The starting design is a 65-residue minibinder against protein-L-isoaspartate O-methyltransferase from Carbonactinospora thermoautotrophica. Everything said here about structures and binding outcomes comes from computed predictions, not measurements.

Target sequence: MSEDGTATGRFLPDTVSFMRSRTEGGPTVGSMMRPTYEAKKAGVPGRASALGGDVLGTDSFAWAVQLFMPGVLQVGLTEDGTNGRWLLHPDGSWSCLETYPDGRDPQVFQGGPRRLWDEVETVHAWWAKSDRPALERYGLTVTRSEQRVWLDTPDAPDSWRLHA

Starting design: MFRLLMLFAVFLVRALRDDDDDDDFHARVERIAREFERLFGFRFRFDIDDKDRVNVFFGRPRRRR

The binder's second strand pairs with a target strand, with backbone hydrogen bonds running from binder V54, V56 and F58 to target V142, L140 and Y138. Along this strand, binder R53 forms a salt bridge with target D155, N55 hydrogen-bonds to target T141, and F57 rests on target W150. The binder's first helix lies alongside, stretching from target W63 to R144. Each variant is made from, and compared with, the baseline, meaning the best design so far.

Problem. Assess whether F to M at position 2 damages binding to the target.

Solution. It doesn't; predicted binding is stable. Near the start of the first helix, methionine leans on target W63 as phenylalanine does, so an aromatic ring seems unnecessary for this contact. The baseline keeps F2.

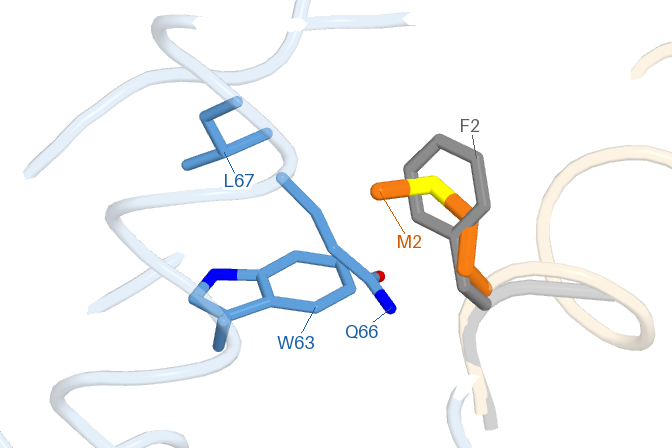
F to M at position 2 near target W63, Q66 and L67, with the old binder overlaid on the new pose (old side chain gray, new orange, target residues blue). In every panel, a dashed line is a polar contact in that particular model; some don't hold up in repeat predictions, and the text doesn't count them.

Problem. Does F to I at position 57 reduce the binder's affinity for the target?

Solution. Yes, predicted affinity falls sharply. Isoleucine suits a strand, but it loses phenylalanine's contact with target W150, probably for lack of reach and a flat ring. The binder shifts: its F2 gains target Q66 and L67, while R53 loses target D155 and N55 loses target P154. F57 stays.

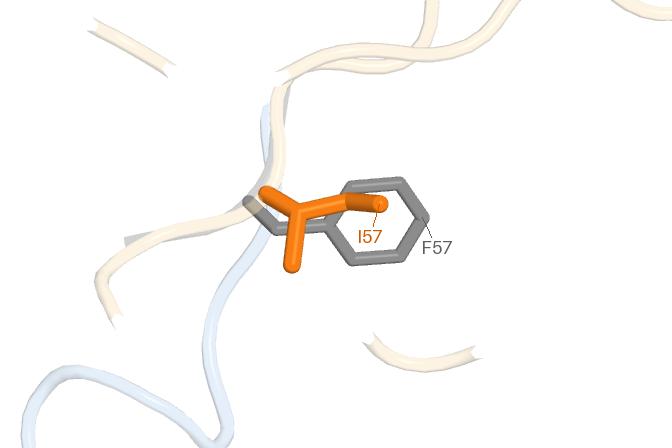
F to I at position 57, old binder overlaid on the new pose, with no target residue close enough to draw.

Problem. What would you expect R to T at position 53 to do to binding strength, if anything?

Solution. Probably weaken it, according to the prediction. From the pairing strand, arginine lies across target T141 and T143 and reaches the carboxylate of D155. Short, neutral threonine keeps only T143, and the pose shifts. Both length and charge may matter, and R53 stays.

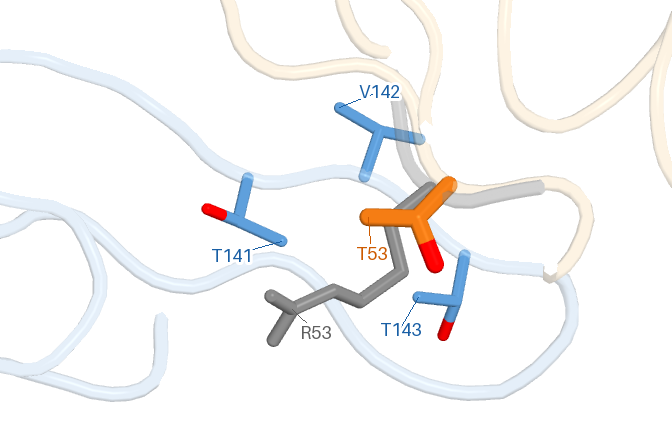
R to T at position 53 beside target T141, V142 and T143, with the old binder overlaid on the new pose.

Problem. How does M to E at position 6 change affinity for the target?

Solution. It raises the predicted affinity. Methionine in the first helix touches target L162, whereas glutamate has no lasting partner. The binder resettles, bringing its M1 onto target W63 and F2 onto target Q66 and L67, while V56 and F58 give up packing on target L140 and W63. The gain may come from this new seating, since glutamate's own contacts don't explain it. This variant becomes the baseline.

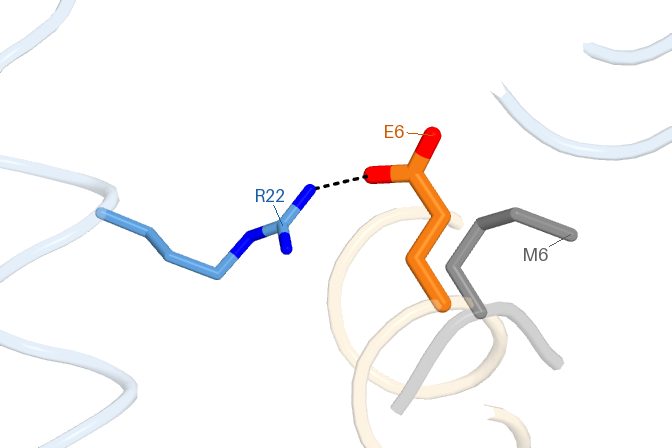
M to E at position 6 near target R22, with the old binder overlaid on the new pose.

Problem. Assess whether four replacements together damage binding: L to M at position 16, E to M at 35, F to H at 42 and R to K at 53.

Solution. They don't; computed binding is stable. M16 keeps leucine's packing on target V142 and T143 and its backbone hydrogen bond to R144, which it now packs against too. Position 35, in the second helix, stays out of contact. In a loop, H42 retains target L135 and adds a hydrogen bond to E136. K53 still covers target T141 and T143 but lacks the D155 salt bridge. Gains and losses may cancel, and none of the four is kept.

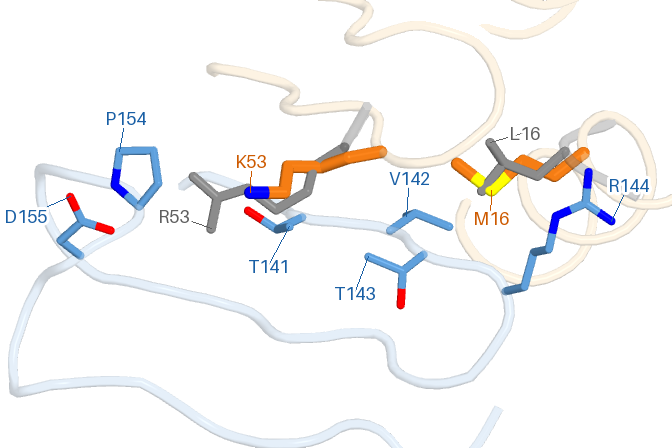
L to M at position 16 and R to K at 53, with target T141 to R144, P154 and D155.

Problem. Does N to D at position 55 reduce affinity for the target?

Solution. No, predicted affinity seems steady. Aspartate has nearly the shape of asparagine, keeps the hydrogen bond to target T141 and also touches P154. Binder F58 regains target W63. With no clear benefit, the baseline keeps N55.

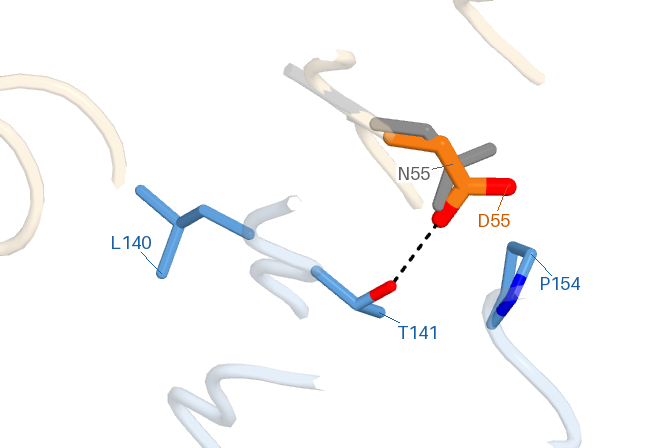
N to D at position 55 with target L140, T141 and P154.

Problem. What would you expect from combining F to R at position 2, F to D at 11, F to M at 42 and K to M at 51?

Solution. Probably stronger binding, the prediction says. F2 offers only packing, on target W63, Q66, L67 and L162. Arginine packs on W63, Q66, P70 and L162 and hydrogen-bonds to the backbones of Q66, L67, R161 and L162, a job suited to its long stem and multiple donors. Positions 11 and 51 contact the target neither before nor after, and M42 only grazes target L135, where phenylalanine packed. Binder M1 gains target L135, and E6 gains target L162. R2 is a plausible cause, but its effect is not isolated. All four replacements enter the baseline.

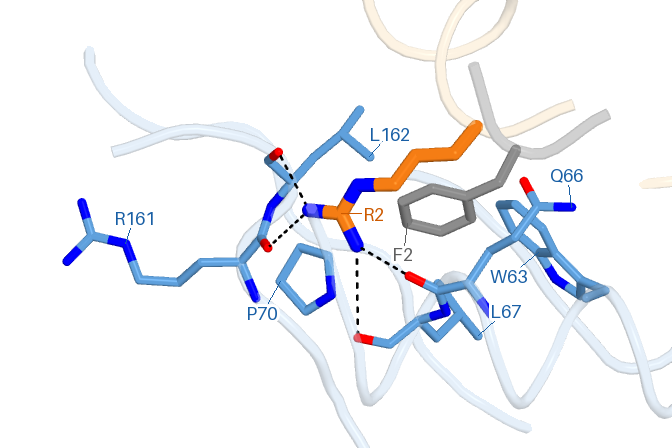
F to R at position 2 among target W63, Q66, L67, P70, R161 and L162.

Problem. How does affinity change with L to V at position 39, D to A at 52, R to Y at 53 and F to S at 57?

Solution. The modelled affinity drops steeply. Position 39 loses a faint contact with target F11, and A52, like the aspartate, only brushes the target near V142. Y53 gives up the salt bridge to target D155 and firm packing on T141 and T143. Small, polar S57 cannot cover target W150 and P154 as phenylalanine does. Positions 53 and 57 are likely culprits, given the earlier single replacements, though neither is isolated here. The baseline stands.

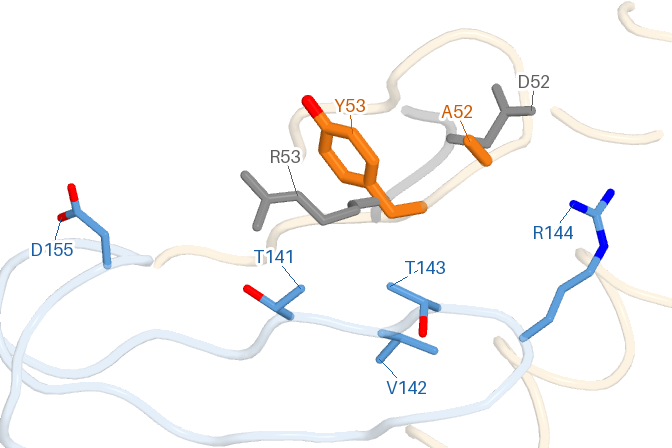
R to Y at position 53 and D to A at 52, with target T141 to R144 and D155.

Problem. Assess whether N to D at position 55 damages binding on the present baseline.

Solution. It does; predicted binding suffers. Both residues contact target T141 and P154, so the differences lie elsewhere. Binder R53 loses target D155, L5 loses target L140 and L162, and binder R14 and R53 approach the like charges of target R22 and R148. A new salt bridge from binder D52 to target R144 does not compensate. Since this replacement was neutral earlier, its cost seems to depend on the rest of the design. N55 stays.

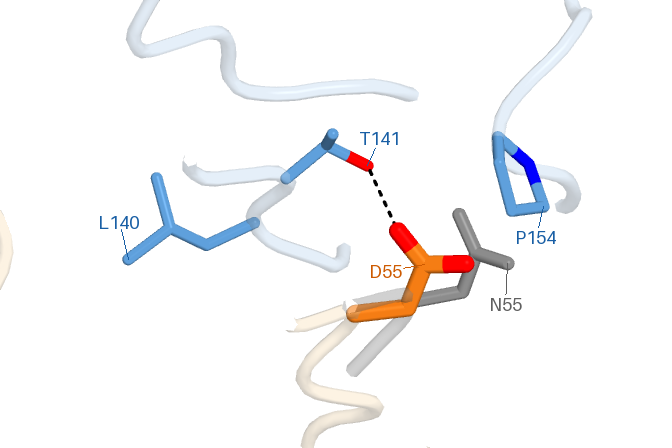
N to D at position 55 on the later baseline, with target L140, T141 and P154.

Problem. Does P to L at position 61 reduce affinity for the target?

Solution. Yes, computed affinity decreases. Proline, in the loop after the pairing strand, lightly touches target L135 and E136; leucine holds neither. Binder R17 and D52 gain target R144, but L5 loses target L162 and R53 loses target D155. Proline's stiffness may help position the strand, and it is retained.

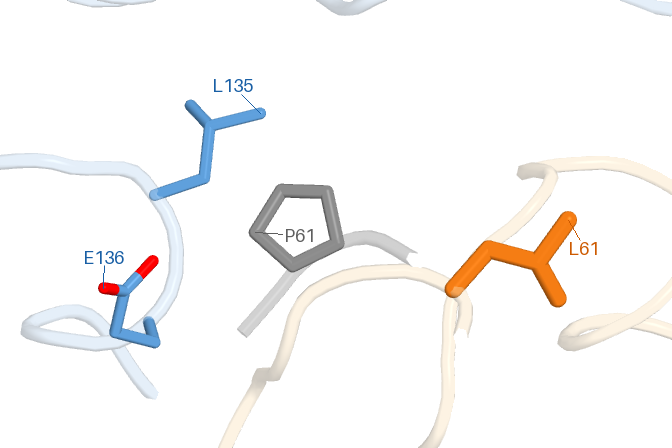
P to L at position 61 near target L135 and E136.

Problem. What would you expect R to I at position 53 to do to binding strength?

Solution. Probably weaken it, as modelled. Like threonine, isoleucine keeps target T143 but loses T141 and D155, and new contacts from binder R17, M51 and D52 to target R144 don't make up for that. This site seems to prefer a long, positive side chain to a short, branched one. R53 stays.

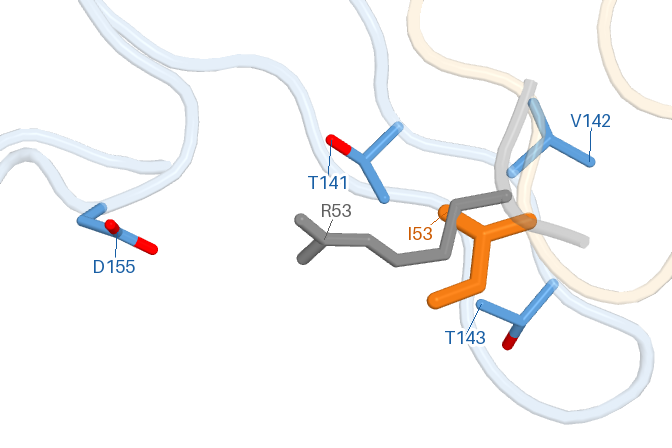
R to I at position 53 with target T141, V142, T143 and D155.

Problem. How does D to W at position 11 change affinity?

Solution. It probably leaves the predicted affinity unchanged. Neither residue at this first-helix position holds a contact with the target, which may explain why so drastic a change is tolerated. The baseline keeps D11.

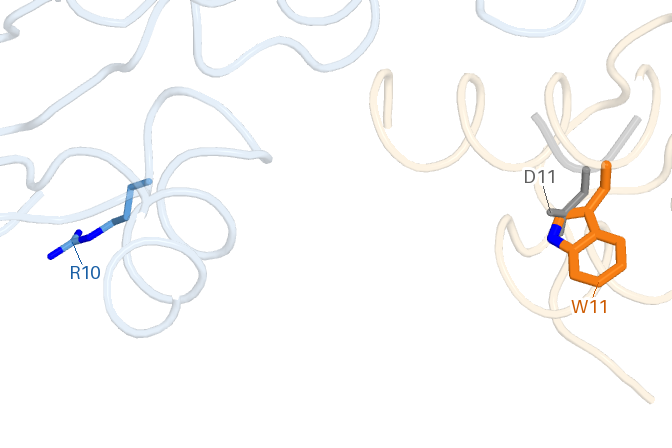
D to W at position 11 near target R10.

Problem. Assess whether binding is damaged by L to Y at position 4, E to N at 6, L to R at 7 and M to R at 42 together.

Solution. It is; predicted binding suffers badly. Positions 4 and 7 have no lasting target contact either way, while N6 loses glutamate's contact with target L162. R42 firms up the contact with target L135 and forms a salt bridge to E136. However, binder R2 loses packing on target P70 and L162, and L5 loses target L140. A loosened first helix may outweigh the new salt bridge, but no single replacement can be blamed. None is kept.

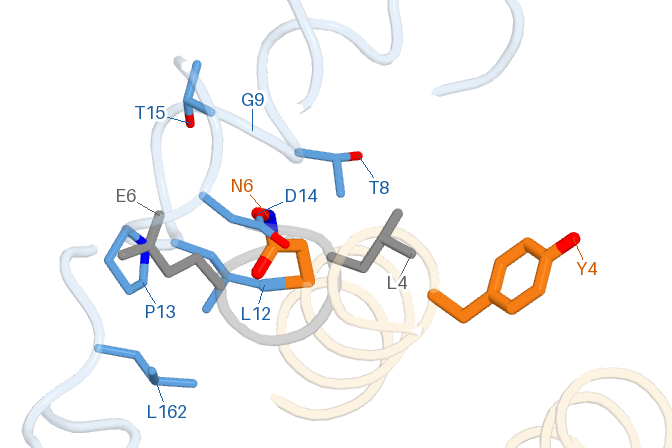
E to N at position 6 and L to Y at 4, with target T8, G9, L12 to T15 and L162.

Problem. Does L to F at position 12 reduce affinity for the target?

Solution. Yes, the computed decrease is large. Both side chains pack on target V142, but with phenylalanine, binder L5 comes away from target L140 and L162. The bigger ring may wedge the first helix out of its close fit. L12 stays.

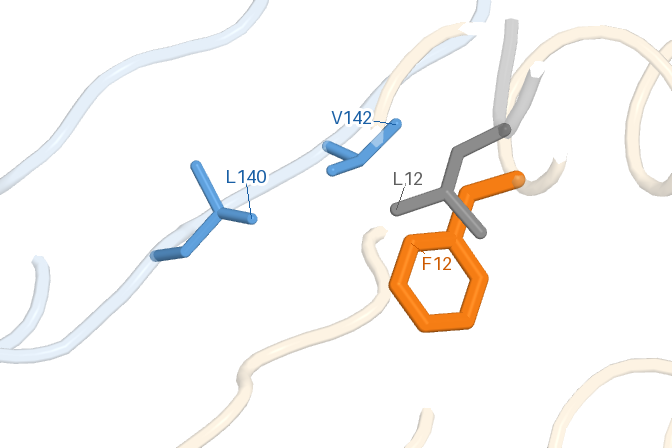
L to F at position 12 beside target L140 and V142.

Problem. What would you expect R to K at position 60 to do to binding, if anything?

Solution. Probably nothing, by the prediction. Both long, positive side chains lie against target E136 from the loop beyond the strand, and they seem interchangeable here. The baseline keeps R60.

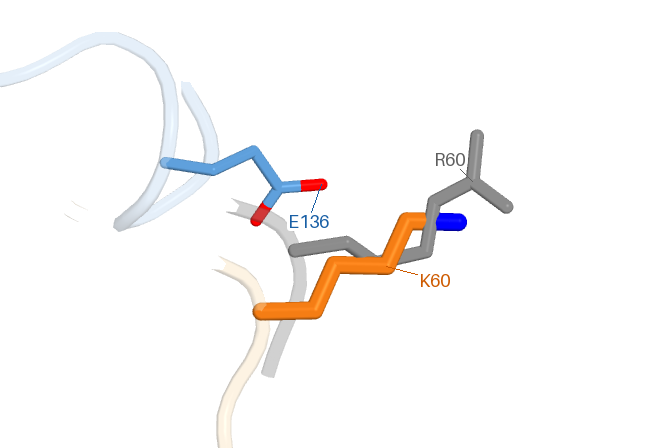
R to K at position 60 beside target E136.

Problem. How does affinity change with M to L at position 1, A to F at 9, E to A at 30 and V to I at 56?

Solution. The predicted affinity falls a long way. L1 loses methionine's contacts with target W63, Q66 and L135. In place of alanine's contact with target Q147, F9 reaches W63, L140, V149 and L162. Position 30 stays out of contact, and I56 adds packing on target L140 while keeping its backbone bond. The pose shifts, and binder R2 loses its hydrogen bonds to target Q66 and R161. The added bulk may displace the helix, though the replacements cannot be judged separately. The baseline stands.

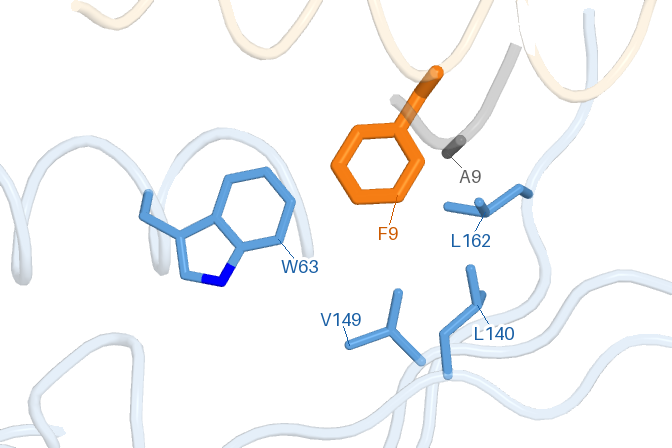
A to F at position 9 among target W63, L140, V149 and L162, with the old binder overlaid on the new pose.

The best design is therefore the seventh variant, carrying M to E at position 6, F to R at 2, F to D at 11, F to M at 42 and K to M at 51. It is predicted to bind better than the start, and its interface is modelled with confidence.

Final design: MRRLLELFAVDLVRALRDDDDDDDFHARVERIAREFERLFGMRFRFDIDDMDRVNVFFGRPRRRR

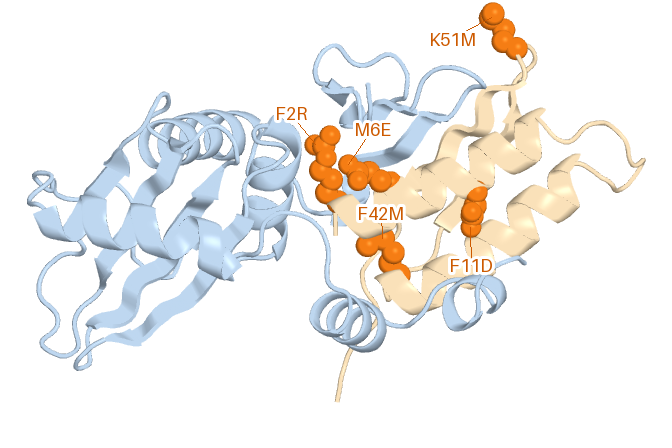
The final complex, target pale blue and binder pale orange, with side chains that differ from the start as orange spheres.

For this target, the predictions favor a binder strand whose positions 54, 56 and 58 pair with target V142, L140 and Y138. That strand does best with arginine at 53 for target T141, T143 and D155, a neutral hydrogen-bonding residue at 55 for T141, and an aromatic ring at 57 for W150 and P154. Behind it, either arginine or lysine serves at 60, and proline is preferred at 61.

In the helix, they favor moderately sized hydrophobic residues at 5, 12 and 16, covering target W63, L140, V142 and T143, and glutamate over methionine at 6. The best design also has methionine at 1, alanine at 9 and an arginine at 2 that bonds to the target backbone near Q66 and R161, although these were never tested alone. The predictions advise against short, branched residues at 53, loss of the ring at 57, a negative charge at 55 in the final setting, and extra bulk at 12 and possibly 9.